Client: The target is an ArsR family transcriptional regulator: MLKRPVGGQRLEILEWLRDPAAHFPPQRHGDPVEDGVTAAAVAAKLGVPLAVATTHLGLLAGIGAVRTKKIRWRTFYRPDEVRIAEVARMFEKGW

The starting antibody Fv, numbered sequentially along its heavy (HC) and light (LC) chains, is: VH: EVTLKESGPALVKPTQTLTLTCTFSGFSLSSSGVATGWIRQPPGKALEWLANIFGSNDKDYNPSLKNRLTISKDTSKNQVVLTMTNMDPVDTATYYCARMFDGEFGVWGQGTMVTVSS VL: DIQMTQSPSSLSASVGDRVTITCLASEDIYDDLAWYQQKPGKAPKLLIYAADTLQSGVPSRFSGSGSGTDYTLTISSLQPEDFATYYCQQDFSDHLTFGGGTKVEIK

The two are predicted to dock like this:
Amino acid sequence: MLKRPVGGQRLEILEWLRDPAAHFPPQRHGDPVEDGVTAAAVAAKLGVPLAVATTHLGLLAGIGAVRTKKIRWRTFYRPDEVRIAEVARMFEKGW
Amino acid sequence: EVTLKESGPALVKPTQTLTLTCTFSGFSLSSSGVATGWIRQPPGKALEWLANIFGSNDKDYNPSLKNRLTISKDTSKNQVVLTMTNMDPVDTATYYCARMFDGEFGVWGQGTMVTVSS
Amino acid sequence: DIQMTQSPSSLSASVGDRVTITCLASEDIYDDLAWYQQKPGKAPKLLIYAADTLQSGVPSRFSGSGSGTDYTLTISSLQPEDFATYYCQQDFSDHLTFGGGTKVEIK
């Protein structure tokens, strides 16, 4: 159920991660605001396989827009607000 | 379809170092949210967790074996490697690699039997 | 480490029987419990995670329940393919541990 271009989905993910209480259900592990959300939560919201969501989140983490945090056995993704602003300028300005 | 396959020696002598390789197909190890674990099972005995490595390169080891274990990955080869030093006959077991999500092992390799004897 | 004690260690049952296997954790694990099925010569297969959530493709005759330290796997009507060894596993602590296993045999 892919509904948007790949670049559009990554921007949507960033939007959701900046206000996770509004976009994701409560988590059994980790606090969505303090720790971030799991790739499974993002996959469920996008309606895509876990591998697709993991690829998006990995790319966002690679450019620094998203930070990762491992709590025991789980990886959580949350936004880096400063870096998101820098990344947005990069895409807009064409570096 | 995600698959995993263990490879390594079937026979190791006491004191030698065991090197096991887990080769993946159907996904990429560079995905930061993916973890790979190693679990062993002595003949007729229960499962024992050994180690995990995440796509982020975070690693966890069974503390009773931590001094003997090293886990690493080679993303270009889609491989995870486990080494275990100073092997002893009590380490005779089937060794499995498995894909972990949230602490659960949802996809397993077929296992490779390692016998440690003189 | 959190110790996982399974009971019984083995049981004999007939096709159609209701089978119950228990797993006792040495401390509260907050539903961070999985159940695995293993047939001879095969790798384990995940059945249930988060105490009561069925893994995709697992028959509905399998169910998990419990909380705190006491957890149960139930097979509502045993089938021929269900004769296997079952393991519980906790993922609450920093060290993953498995129960000792329960062997379900044909009567």

Consultant: All structures and binding outcomes here are computed predictions, not measurements.

Client: What does HC F54W do to complex formation?

Consultant: Complex formation is predicted to be favoured. In CDR-H2, both phenylalanine and tryptophan rest against target K70 and W73, and the larger ring probably covers them more fully. This variant becomes the reference, on which further substitutions build.

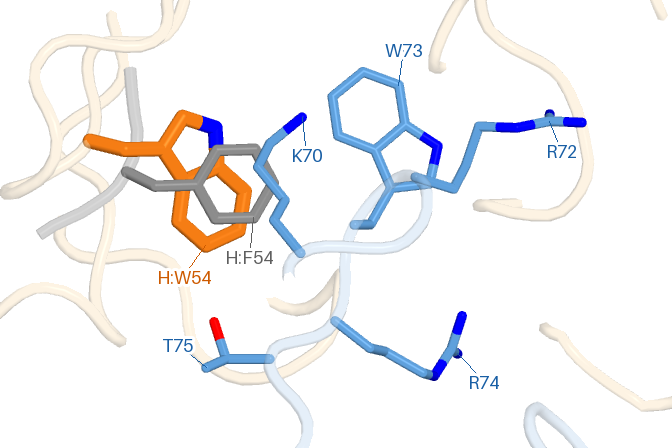
HC F54W beside target K70 and W73, with the old side chain gray, the new one orange and target residues blue. Only one of the repeated predictions is pictured each time, with dashes for its possible hydrogen bonds; the text goes by what most predictions agree on, which may be fewer bonds.

Client: How does binding shift, if at all, with HC F101H + LC Y49H + LC S93D + LC L96T?

Consultant: Predicted binding shifts sharply downward, so the reference stays. HC F101 and LC Y49 normally touch target L50, while LC S93 and L96 engage target W73. The variant cannot be placed reliably, so blaming lost hydrophobic contact is only an inference.

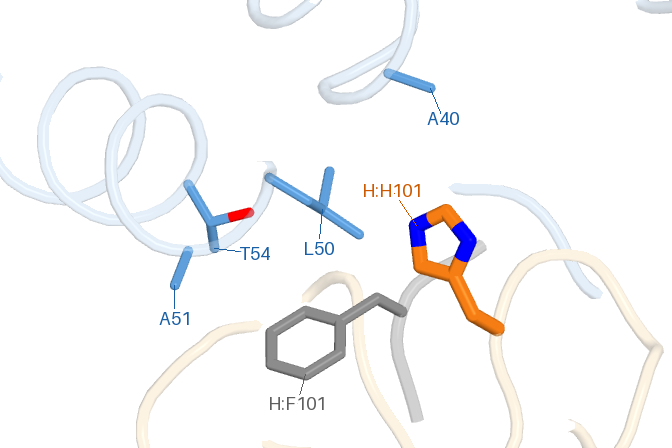
HC F101H near target L50, A51 and T54.

Client: Could HC D102E + LC Y30E boost binding?

Consultant: Yes, a boost is predicted, and both are kept. HC 102 in CDR-H3 stays against target R74 but loses its hydrogen bond to the target A40 backbone. LC 30 retains its backbone bond to target R28, and LC D31 adds another. Other contacts disappear, leaving the gain without a clear explanation.

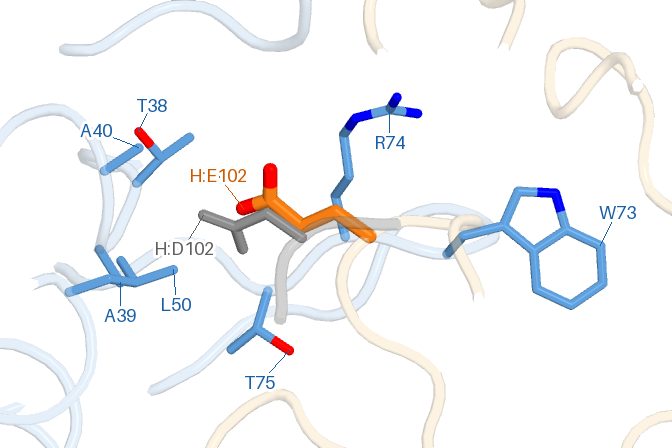
HC D102E near target A40 and R74.

Client: Does HC S31L + HC F101M + LC E30W + LC H95D make a better or worse binder?

Consultant: A better binder, as modelled, and the new reference. HC L31 reaches target G58, where serine had no stable contact. HC M101 keeps target L50 and adds A51 and T54, suggesting that a flexible nonpolar chain suits this helix. Both LC positions keep their contacts, and no substitution can be credited alone.

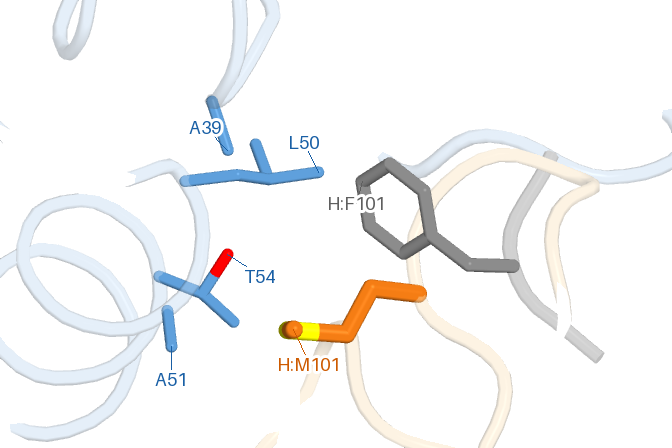
HC F101M beside target L50, A51 and T54.

Client: Characterise the effect of LC W30Y + LC D91N.

Consultant: Favourable: predicted binding improves, and both carry forward. LC 30, tyrosine again, keeps its backbone bond to target R28. LC 91 in CDR-L3 gives up its bond to target W73 and its salt bridge to R74. Possibly in compensation, HC E104 pairs with that arginine and the HC S32 backbone bonds to target Y77.

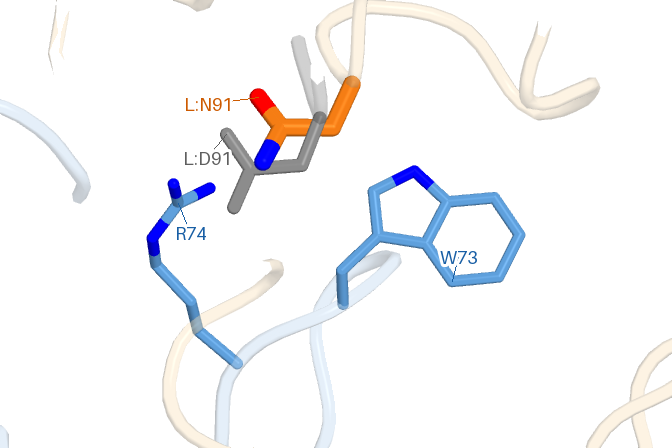
LC D91N beside target W73 and R74.

Client: Predict how HC M101D + LC S93G affects complex formation.

Consultant: It is predicted to be strongly disfavoured, and the reference stands. HC 101 retains target L50 but loses A51 and T54, while LC G93 preserves the backbone bond to target W73. A charge against a largely nonpolar patch is the likelier cost.

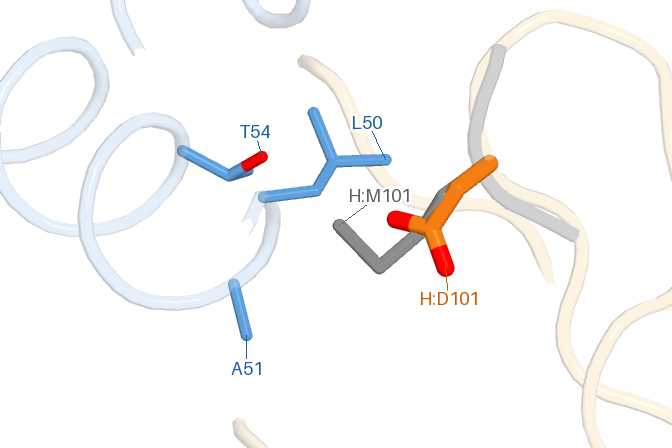
HC M101D beside target L50, A51 and T54.

Client: Which way does binding move with HC M100Q + HC E102D + LC N91Q + LC S93G?

Consultant: Downward in the prediction, so none is kept. HC M100 lies against target W73, which glutamine only grazes. The shorter HC D102 gains a backbone bond with that tryptophan but leaves target A40 and L50. The LC positions change little, so reduced packing may be responsible.

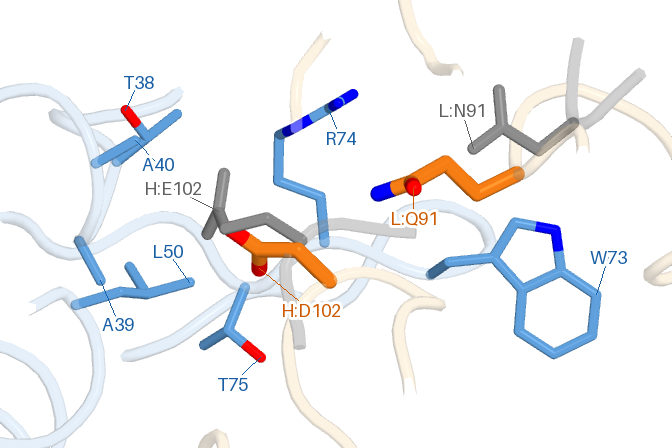
HC E102D and LC N91Q near target A40, L50, W73 and R74.

Client: Could HC M101D + LC D31G strengthen binding?

Consultant: No, it is expected to reduce binding greatly, and both are dropped. In this round HC D101 keeps the helix contacts and even hydrogen-bonds to target T54, but burying a carboxylate probably costs more than that repays. LC 31 also loses its bond to target R28, and HC D60 its salt bridge to target K70.

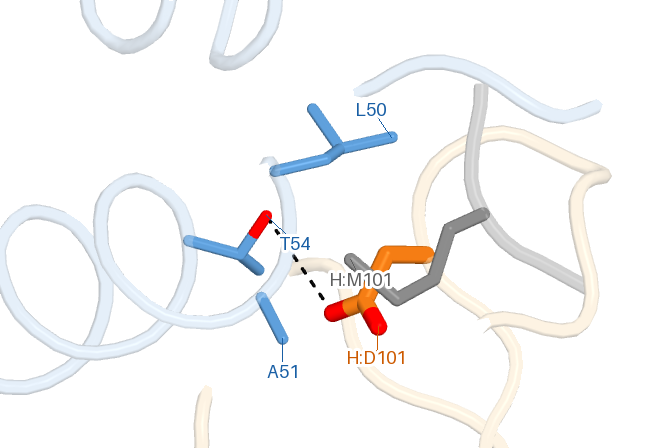
HC M101D with target L50, A51 and T54.

Client: Is the binder better or worse with HC M101F + HC G103D + LC N91W + LC L96M?

Consultant: Much worse, by prediction, so the reference holds. HC 101 and LC 96 keep their partners, and LC W91 gains contact with target W73. However, HC 103 loses its backbone bond to that tryptophan, and framework HC W49 loses its packing there. Added bulk may crowd the site.

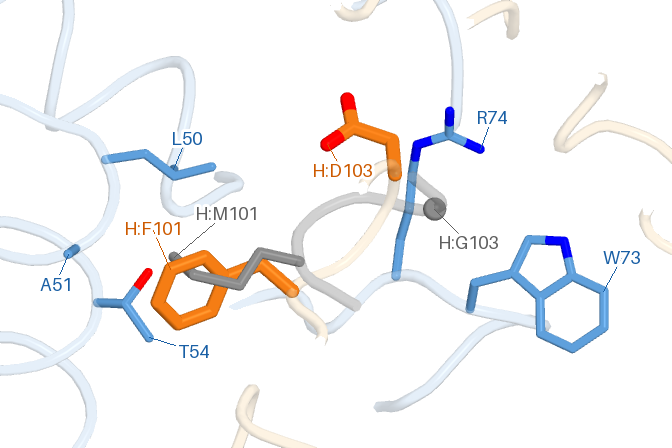
HC M101F and HC G103D near target L50, T54, W73 and R74.

Client: What is the effect of HC G106L + LC D31G?

Consultant: Unfavourable: computed binding suffers, and neither is retained. HC 106 has no lasting target contact in either form, and LC 31 keeps its backbone bond to target R28. HC S32 loses its bond to target Y77, but contacts at the substituted sites do not explain the decline.

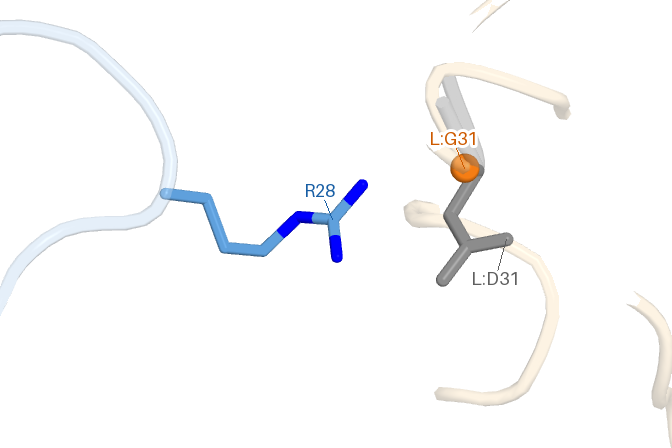
LC D31G beside target R28.

Client: How does complex formation respond to HC V34I + LC F92Y?

Consultant: It is predicted to be essentially unaffected, so the reference is unchanged. HC I34 settles against target T54, which valine only brushes, and LC 92 keeps its backbone bond to target R72. Losses elsewhere, including the LC D94 salt bridge to that arginine, may offset the added packing.

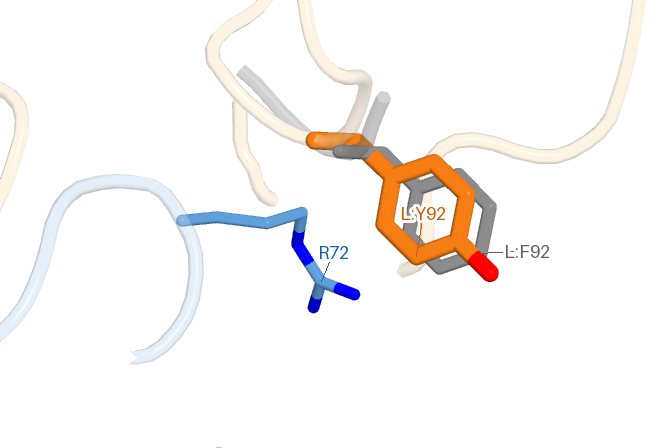
LC F92Y beside target R72.

Client: Does binding shift with HC G33Y + LC D31S?

Consultant: Modelled binding shifts far downward, and both are discarded. HC Y33 presses on target T54, T75 and Y77, which glycine hardly reaches, but its CDR-H1 neighbours lose contacts with target G58 and Y77. The ring may displace the loop. LC S31 also lacks the aspartate's backbone bond to target R28.

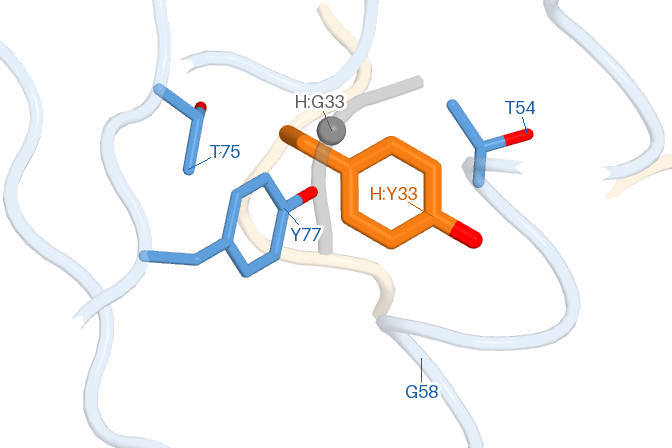
HC G33Y among target T54, G58, T75 and Y77.

Client: Could HC W54Y + LC Y30D raise affinity?

Consultant: No, predicted affinity falls steeply, and the reference remains. HC Y54 holds target K70 but not W73, consistent with a need for the larger ring. LC D30 keeps the backbone bond to target R28, while HC E102 and E104 lose their bonds to target R74.

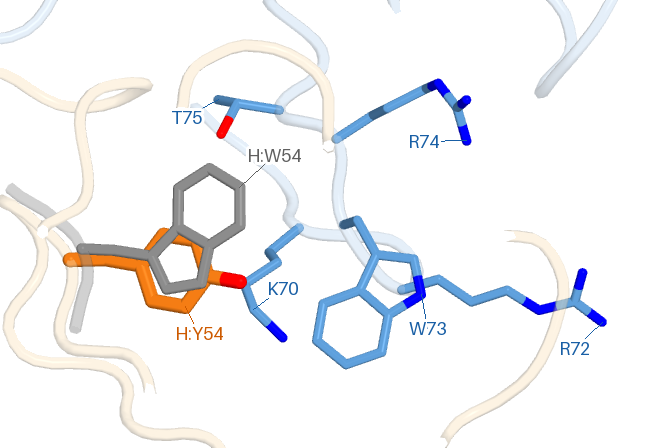
HC W54Y beside target K70 and W73.

Client: Does HC W54Q + HC M100L give a better or worse binder?

Consultant: A far worse one is predicted, so neither carries forward. HC Q54 hydrogen-bonds to target K70 instead of lying across K70 and W73. HC L100 still meets target W73, but HC W49 no longer does. A polar bond seems a poor replacement for broad aromatic contact.

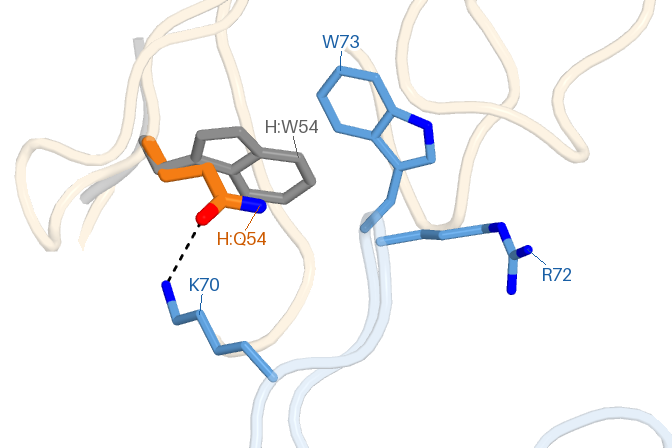
HC W54Q near target K70 and W73, with the old binder laid onto the new pose.

Client: Characterise HC S32N + HC M101V + HC E102I + LC S93E.

Consultant: Strongly unfavourable: predicted binding suffers, and the set is dropped. In the reference, HC M101 covers the target helix, while HC S32, HC E102 and LC S93 make backbone bonds to target Y77, R74 and W73, respectively. No dependable arrangement emerges for the variant, so the cause is unresolved.

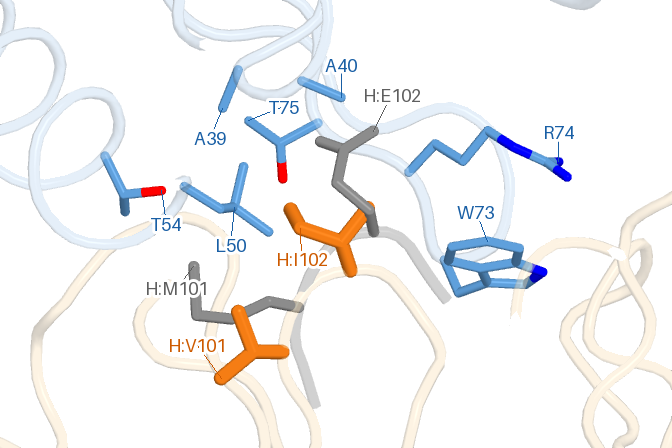
HC E102I and HC M101V near target A40, L50, T54 and R74.

Client: Which design is best overall?

Consultant: The reference from round five, carrying HC S31L + HC F54W + HC F101M + HC D102E + LC D91N + LC H95D. It is predicted to bind far better than the start, with moderate confidence in its interface: VH: EVTLKESGPALVKPTQTLTLTCTFSGFSLSLSGVATGWIRQPPGKALEWLANIWGSNDKDYNPSLKNRLTISKDTSKNQVVLTMTNMDPVDTATYYCARMMEGEFGVWGQGTMVTVSS VL: DIQMTQSPSSLSASVGDRVTITCLASEDIYDDLAWYQQKPGKAPKLLIYAADTLQSGVPSRFSGSGSGTDYTLTISSLQPEDFATYYCQQNFSDDLTFGGGTKVEIK

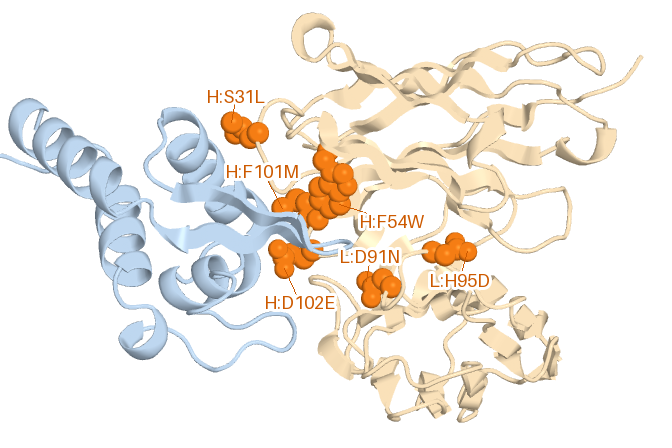
The final complex, with the target pale blue, the binder pale orange and side chains that differ from the start as orange spheres.

Client: What does this target want from a binder?

Consultant: The predictions favour enclosing target W73 with aromatic and nonpolar side chains: HC W49, W54 and M100, and LC L96. Only HC F54W shows its benefit in isolation. Along the target helix from L50 to G58, they favour methionine at HC 101 and leucine at HC 31.

Acidic side chains suit the target's basic ones: HC D60 pairs with K70, HC E104 with R74, LC D32 with R28 and LC D94 with R72. The favoured design also keeps glutamate at HC 102, asparagine at LC 91 and aspartate at LC 31.

With the caution that these changes come in combinations, the predictions argue against aspartate at HC 101, smaller or polar replacements around target W73, and larger residues in place of the glycines at HC 33 and 103.